# Fitting a minibinder to a DUF4430 domain-containing protein

The surface this binder covers on its target, a DUF4430 domain-containing protein from Candidatus Magasanikbacteria, combines an exposed β-strand edge with a hydrophobic helix near the N-terminus. All structures and binding outcomes here are computational estimates, and none has been measured.

Target sequence: MRVPRLLTLTLLILTFMGAGCSKPAAEVSYTYSVNIVTAVDQRDTRVAALQQEEVMMDELLHAVGIQSVAQPRGEEVVLTSFNNVIATKSKTWHLYINNTLTPLTQLEHMPVRASDTIEWKYESQ

Starting binder, 67 residues: MSEEMRKLAKEVAEILKKNPEKMEEITSELAKLGFIDPFARFRIVDGKPRVTVRLADKDGNYVEVEV

Computed backbone of the complex, before any changes:
């Protein structure tokens, strides 16, 4: 029964907090999830809690430990690597936001919300 | 750093290993309890799940556990 174990975890956390006046407290937080897919059975899901409901993609990638290298190409960018995986003539990185293939722009100017489904796929071009 | 925080991170990682659909829910609960920038990662390595959980508190205590 998975639900009872979740409730057990919550109770365990409360008993570990101690009885002081000081509580661990977060102001307001929003969870972000990033899926990284390099093959059908190669998936890497990272979740982090951030203090803003909207952040720029570069901030999110930094928070979940993803590095990328990009070159500008007009109003867009071309990724040469993402998560230490190099783009080639046959395979490159694509971004899907809410299951929609999203053109790459400067990541520091690409807003994403905590409600977004974010997936980076290394796939044929 | 408290051994209790490490034990909690390990238990969370074990739960997420069996319940990866709950990663956002559980990470949110950790944030509500006051952990600083809680982080979880689920991946498949050689056909088997591997989970990392990172917790920090306001006093600078930090743990990172992988199961």
């Amino acid at each position: 029964m998975r639900v009872p174990r979740l409730l057990t975890l919550t109770l365990l956390i409360l008993t570990f907090m101690g009885a002081g006046c000081s509580k661990p407290a977060a102001e307001v937080s929003y969870t972000y999830s990033v899926n990284i897919v390099t093959a059908v059975d190669q998936r890497d899901t990272r979740v982090a809690a951030l203090q803003q409901e909207e952040v720029m993609m570069d901030e999110l990638l930094h928070a979940v430990g993803i590095q990328s290298v990009a070159q500008p190409r007009g109003e867009e960018v071309v990724l040469t690597s993402f998560n230490n995986v190099i783009a080639t003539k046959s395979k490159t990185w694509h971004l899907y936001i809410n299951n929609t293939l999203t053109p790459l722009t400067q990541l520091e100017h690409m807003p994403v919300r905590a409600s977004d489904t974010i997936e980076w796929k290394y796939e044929s071009q | 750093m408290s051994e209790e925080m490490r034990k909690l991170a390990k238990e969370v990682a074990e739960i997420l290993k069996k319940n990866p659909e709950k990663m956002e829910e559980i990470t949110s609960e950790l944030a509500k309890l006051g952990f600083i920038d809680p982080f979880a990662r689920f991946r498949i390595v050689d056909g088997k799940p591997r989970v990392t959980v990172r917790l920090a508190d306001k006093d600078g205590n930090y743990v990172e556990v992988e199961v």

Each step mutates the incumbent, the best design so far, and its mutations carry forward only if the variant takes over. Residues belong to the binder unless marked as the target's.

## The strand edge

Q: Step 1 makes K18→L, E24→I, A40→S and F42→L. How does it fare?

A: The set is predicted to be tolerated, and the incumbent stays. In strand 1, positions 40 and 42 keep their backbone hydrogen bonds to target V47 and T45, plausibly because such bonds depend little on the side chain. I24, in helix 2, adds packing against target T31 without evident benefit.

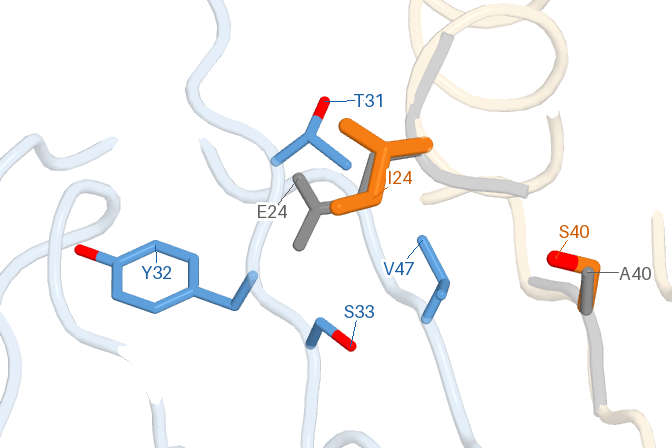
E24→I and A40→S near target T31, S33 and V47, with old side chains gray, new ones orange and target residues blue. Only one of the repeated predictions is pictured each time, with dashes for its possible hydrogen bonds; the description keeps to bonds found in a majority of the models.

Q: What follows from P38→N and F42→P in step 2?

A: They are predicted to be severely damaging. Loop residue P38 and strand residue F42 normally bond to the backbone of target A49 and T45, but the variant cannot be placed reliably. Proline lacks an amide hydrogen, so it may break pairing that leucine preserves at 42.

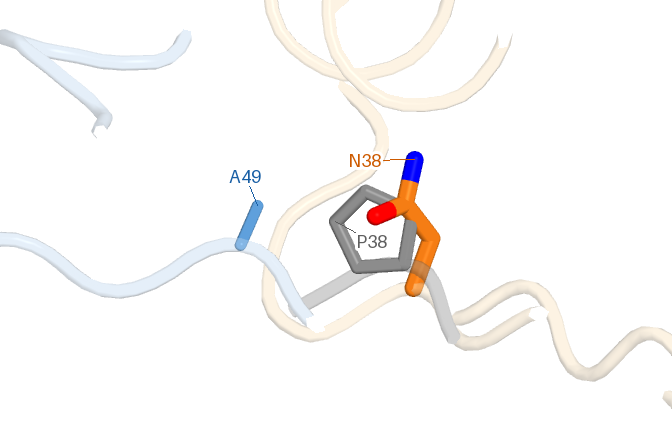
P38→N beside target A49, with the variant laid onto the incumbent's pose.

## The helical faces and nearby loops

Q: Step 3 combines L8→E, N19→E, G34→I and R43→K. What happens?

A: It underperforms badly in silico. The binder shifts, and in helix 1, position 8 leaves target I13 while I15 leaves target L9. A charged glutamate probably suits this greasy surface poorly. Loop residues E19 and I34 hold no stable contacts, and K43 still meets target D44.

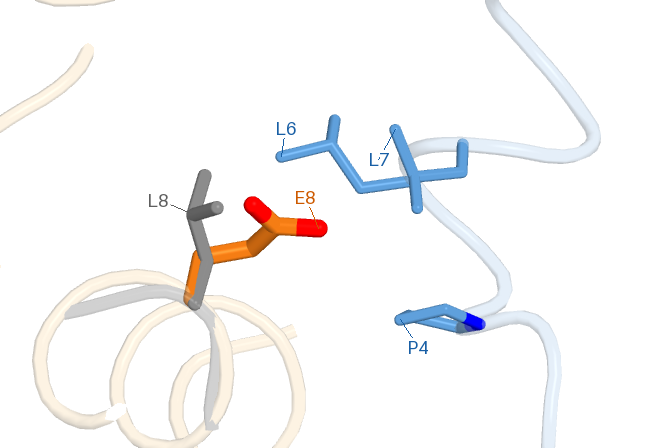
L8→E near target P4, L6 and L7, with the old binder laid onto the new pose.

Q: How do E4→D, I26→F, A31→R and R41→S fare in step 4?

A: Together they are predicted to be very damaging. No dependable binding arrangement emerges. In the incumbent, E4 rests on target F16, I26 on target L9, and R41 forms a salt bridge with target D44. Serine cannot replace that charge, though any of the mutations could contribute.

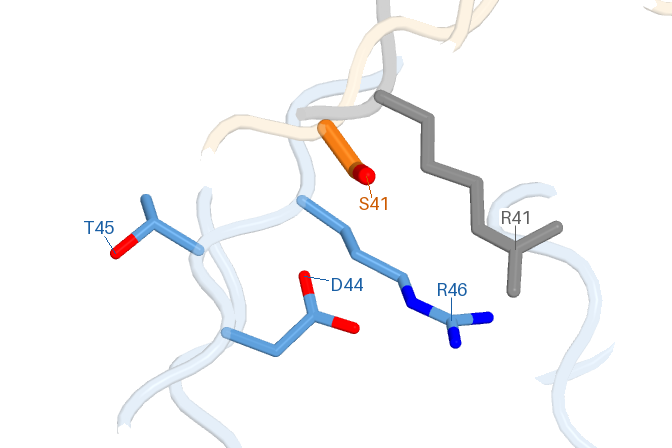
R41→S beside target D44, T45 and R46.

Q: Step 5 introduces L33→W and D37→L. What results?

A: The variant underperforms heavily in silico. L33, in helix 2, lies against target I13, whereas W33 meets target P4, L6 and L7 in a shifted pose, perhaps because the ring needs more room. Loop position 37 loses its light contacts, and M23 and E24 lose packing on the target's strands, although E24 gains hydrogen bonding to target T31.

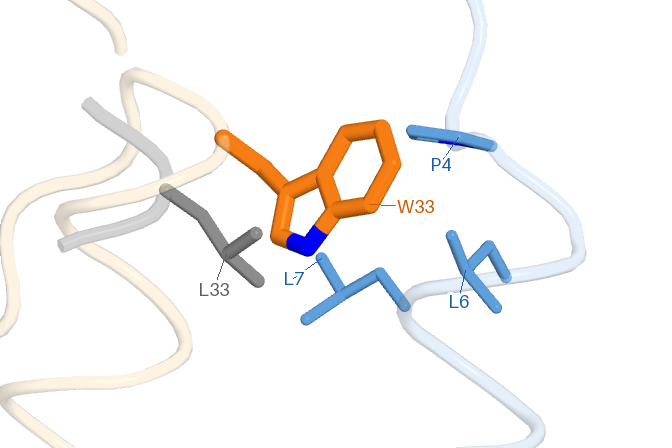
L33→W near target P4, L6 and L7, with the old binder laid onto the new pose.

Q: What about L8→I, D37→F, R54→V and K58→H in step 6?

A: This set is predicted to be damaging. The binder moves, with positions 8 and 33 leaving target I13 and I15 leaving target L9. Faint contacts at 54 and 58 also vanish. Isoleucine is hydrophobic too, so shape may matter at position 8.

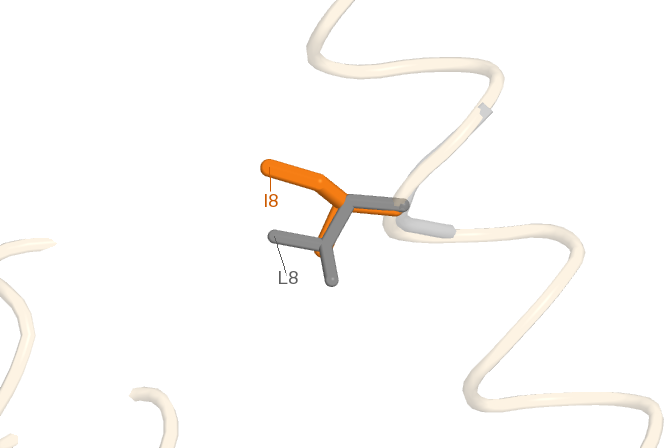
L8→I, with the old binder laid onto the new pose.

Q: Step 7 makes K7→S, N19→D, A31→Q and L33→M. How does it compare?

A: It underperforms by a wide margin in silico. Q31 settles against target S29, but M33 gives up leucine's contact with target I13. Positions 7 and 19 have no lasting contacts before or after, so suspicion falls on the helix 2 mutations.

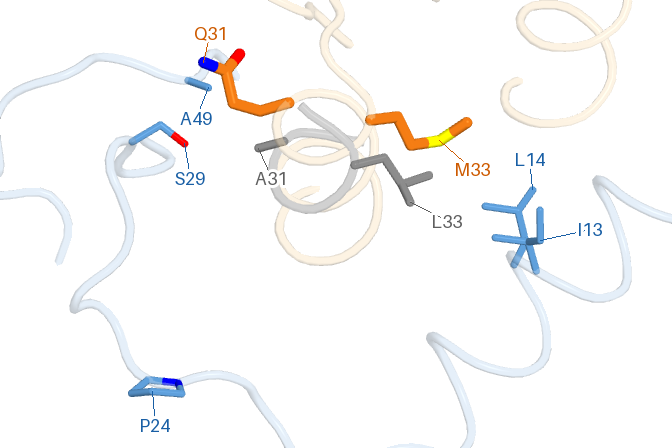
L33→M and A31→Q among target I13, L14, S29 and A49.

## Helix 2 and strand 1 against the target's sheet

Q: What do E24→Q and A40→V do in step 8?

A: They are predicted to be tolerated, leaving the incumbent in place. Q24 adds hydrogen bonding to target T31, and V40 keeps the backbone bond to target V47. New hydrogen bonds may merely repay the cost of displacing water.

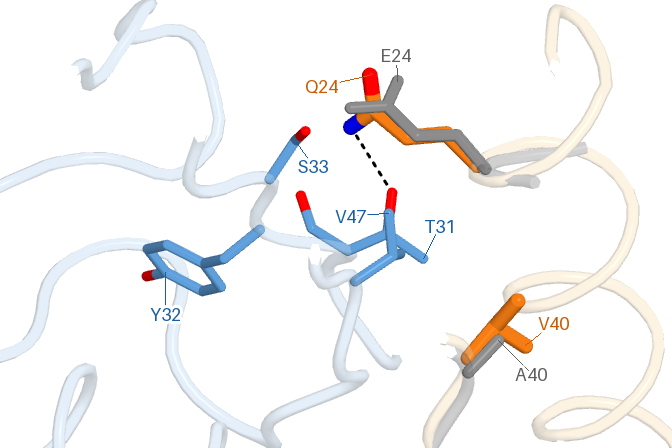
E24→Q and A40→V near target T31, S33 and V47.

Q: Step 9 pairs F39→D with K58→Q. What is the effect?

A: The pair is predicted to be highly damaging. F39 lies against target R46 and V64, and aspartate trades both for target A48. Loop position 58 only grazes the target either way, making the missing aromatic ring the likelier cause.

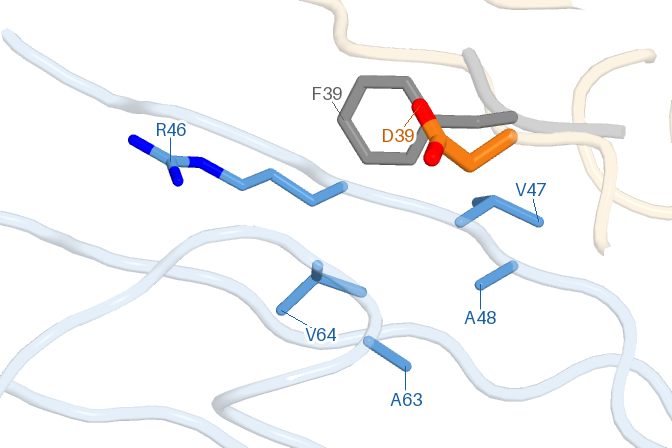
F39→D among target R46, A48 and V64.

Q: How does step 10 fare with N19→E and S28→Y?

A: It draws level in silico, so the incumbent remains. E19 brushes target R5, and Y28 skims target S29 and T31. Both seem too peripheral to matter much.

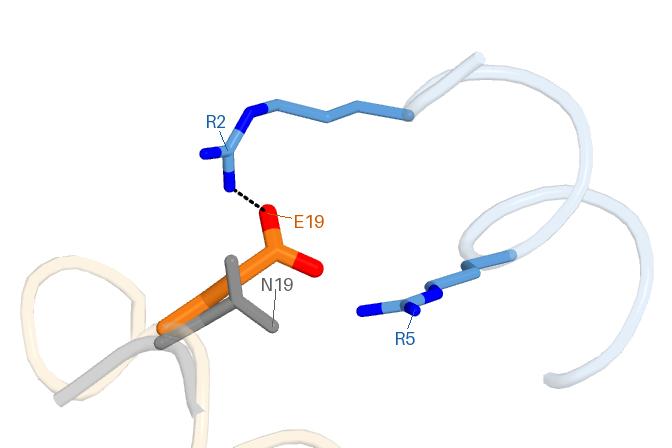
N19→E near target R2 and R5.

Q: Step 11 brings E11→Y and R41→I. What follows?

A: The variant underperforms in silico. I41 still touches target R46 but cannot form the salt bridge to target D44, and Y11 loses target L12. Removing the like-charge pairing of R41 with target R46 apparently does not compensate.

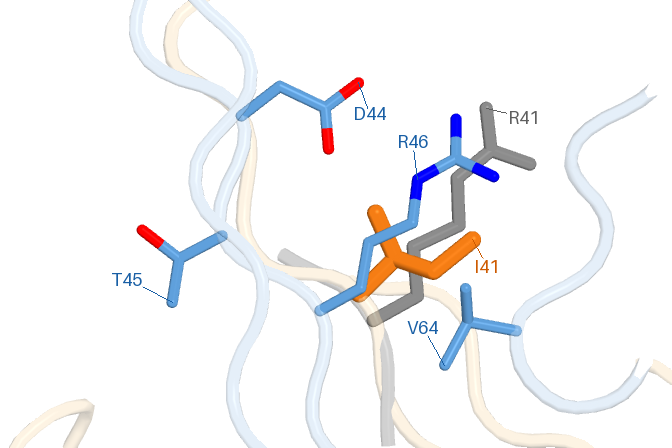
R41→I near target D44, R46 and V64.

Q: What comes of M23→Q and T27→V in step 12?

A: The pair is predicted to be advantageous, and the variant becomes the incumbent. Q23 retains packing on target T45 and V47 and adds a hydrogen bond to the backbone of target T45. Valine replaces threonine's hydroxyl with a methyl, extending its contacts from target T31 and V47 to the nonpolar A48 and A49. Either change may outweigh the lost backbone bond between I44 and target R43.

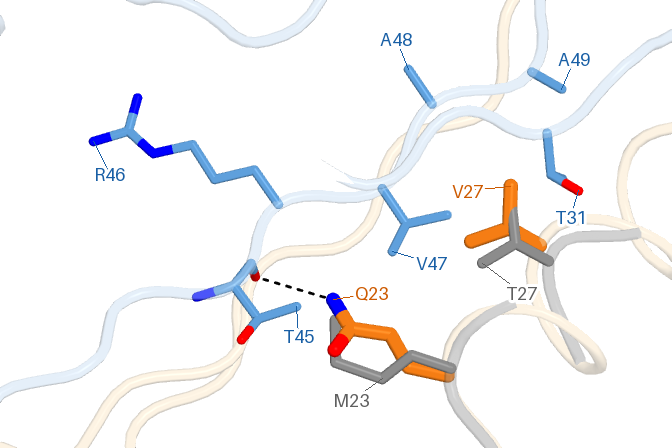
T27→V and M23→Q against target T31, T45, V47, A48 and A49.

Q: Step 13 makes P38→W and R41→E. How does it do?

A: It underperforms severely in silico. The variant has no trustworthy pose, so explanations are tentative. Glutamate would face acidic target D44 where arginine complements it, and tryptophan may not fit proline's place on target A49.

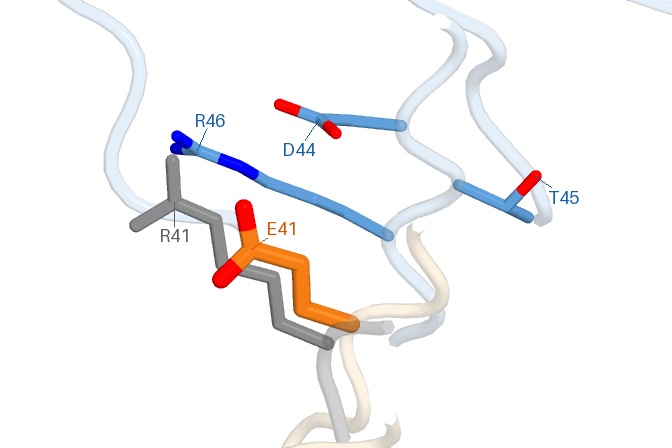
R41→E beside target D44, T45 and R46.

Q: What happens with V12→A, E24→R, D37→N and F42→Y in step 14?

A: The variant outperforms the incumbent in silico and replaces it. E24 lay against target S33 and V47; the longer R24 keeps the latter and hydrogen-bonds to target T31 and the backbone of target A114. A12 and N37 make only glancing contacts, and Y42 preserves strand pairing. The pose also shifts, bringing L8 onto target L12, so arginine cannot take sole credit.

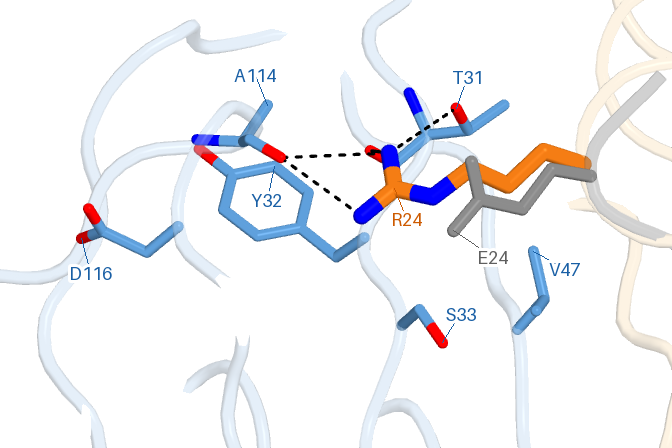
E24→R among target T31, S33, V47, A114 and D116.

## Helix 1 and the approach to the paired strand

Q: Step 15 combines L8→Y, I15→L, A31→Y and F39→Y. What results?

A: The combination is predicted to be strongly damaging. Y39 keeps phenylalanine's partners and Y31 gains a hydrogen bond to target E27, but the binder shifts. Positions 8, 11, 15 and 26 lose their packing along target L9, L12 and F16, which probably costs more than the new bond supplies.

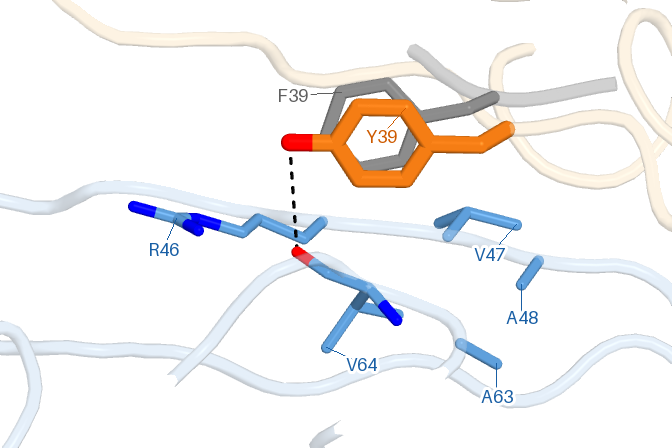
F39→Y near target R46, A48 and V64.

Q: How do A31→Q and P38→M fare in step 16?

A: They underperform greatly in silico. Q31 leans on target S29 and A49, but M38 loses the backbone bond to target A49, perhaps because proline's rigidity shapes the loop. L8 also leaves target L12 and F16, and R24 releases target A114.

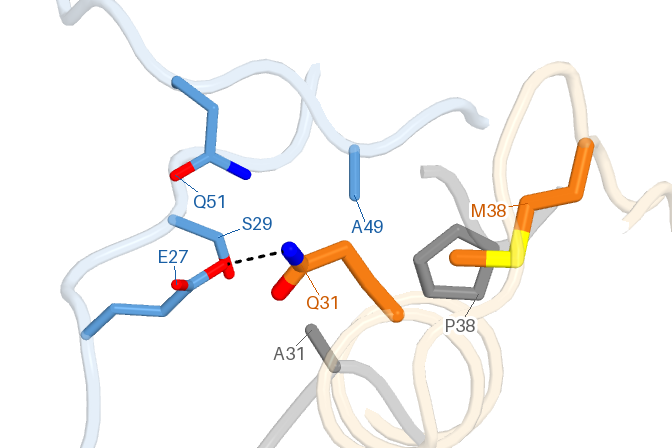
A31→Q and P38→M near target E27, S29, A49 and Q51.

Q: Step 17 introduces L8→I, K22→Q, A40→P and R41→I. What is the effect?

A: The set is predicted to be severely damaging. No reliable complex emerges. Unlike serine or valine, proline at 40 cannot donate a backbone hydrogen bond to target V47, and I41 lacks the charge to pair with target D44. The change at L8 may add to the harm.

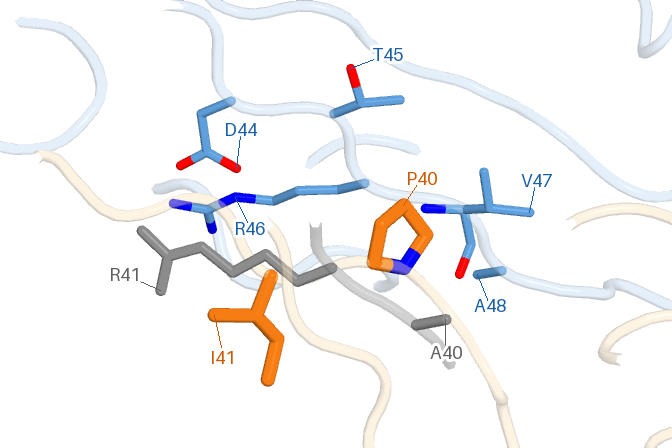
R41→I and A40→P along target D44 to A48, with the variant laid onto the incumbent's pose.

## The whole interface

The best design comes from step 14 and carries V12→A, M23→Q, E24→R, T27→V, D37→N and F42→Y.

Its sequence: MSEEMRKLAKEAAEILKKNPEKQREIVSELAKLGFINPFARYRIVDGKPRVTVRLADKDGNYVEVEV

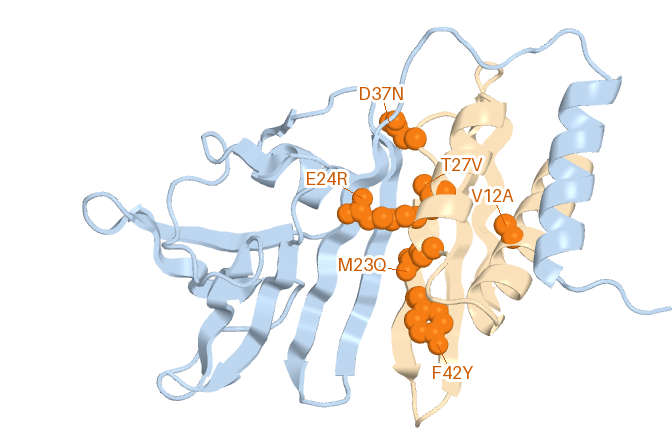
The final complex, with the target pale blue, the binder pale orange and side chains that differ from the start as orange spheres.

The predictions favor a binder whose backbone at 38, 40 and 42 pairs with target A49, V47 and T45. That means keeping proline at 38 and avoiding it at 40 and 42, which accept several other side chains. They also favor an aromatic ring at 39 against target R46 and V64, and arginine at 41 opposite target D44.

On helix 2, the favored pattern is long hydrogen-bonding side chains at 23 and 24 and a compact hydrophobe at 27. L8, I15, I26 and L33 supply aliphatic packing against the target's helix. Every variant that replaces L8 or L33, or enlarges A31, underperforms in silico, so those changes are best avoided. Because the mutations always come in groups, each of these preferences remains an inference.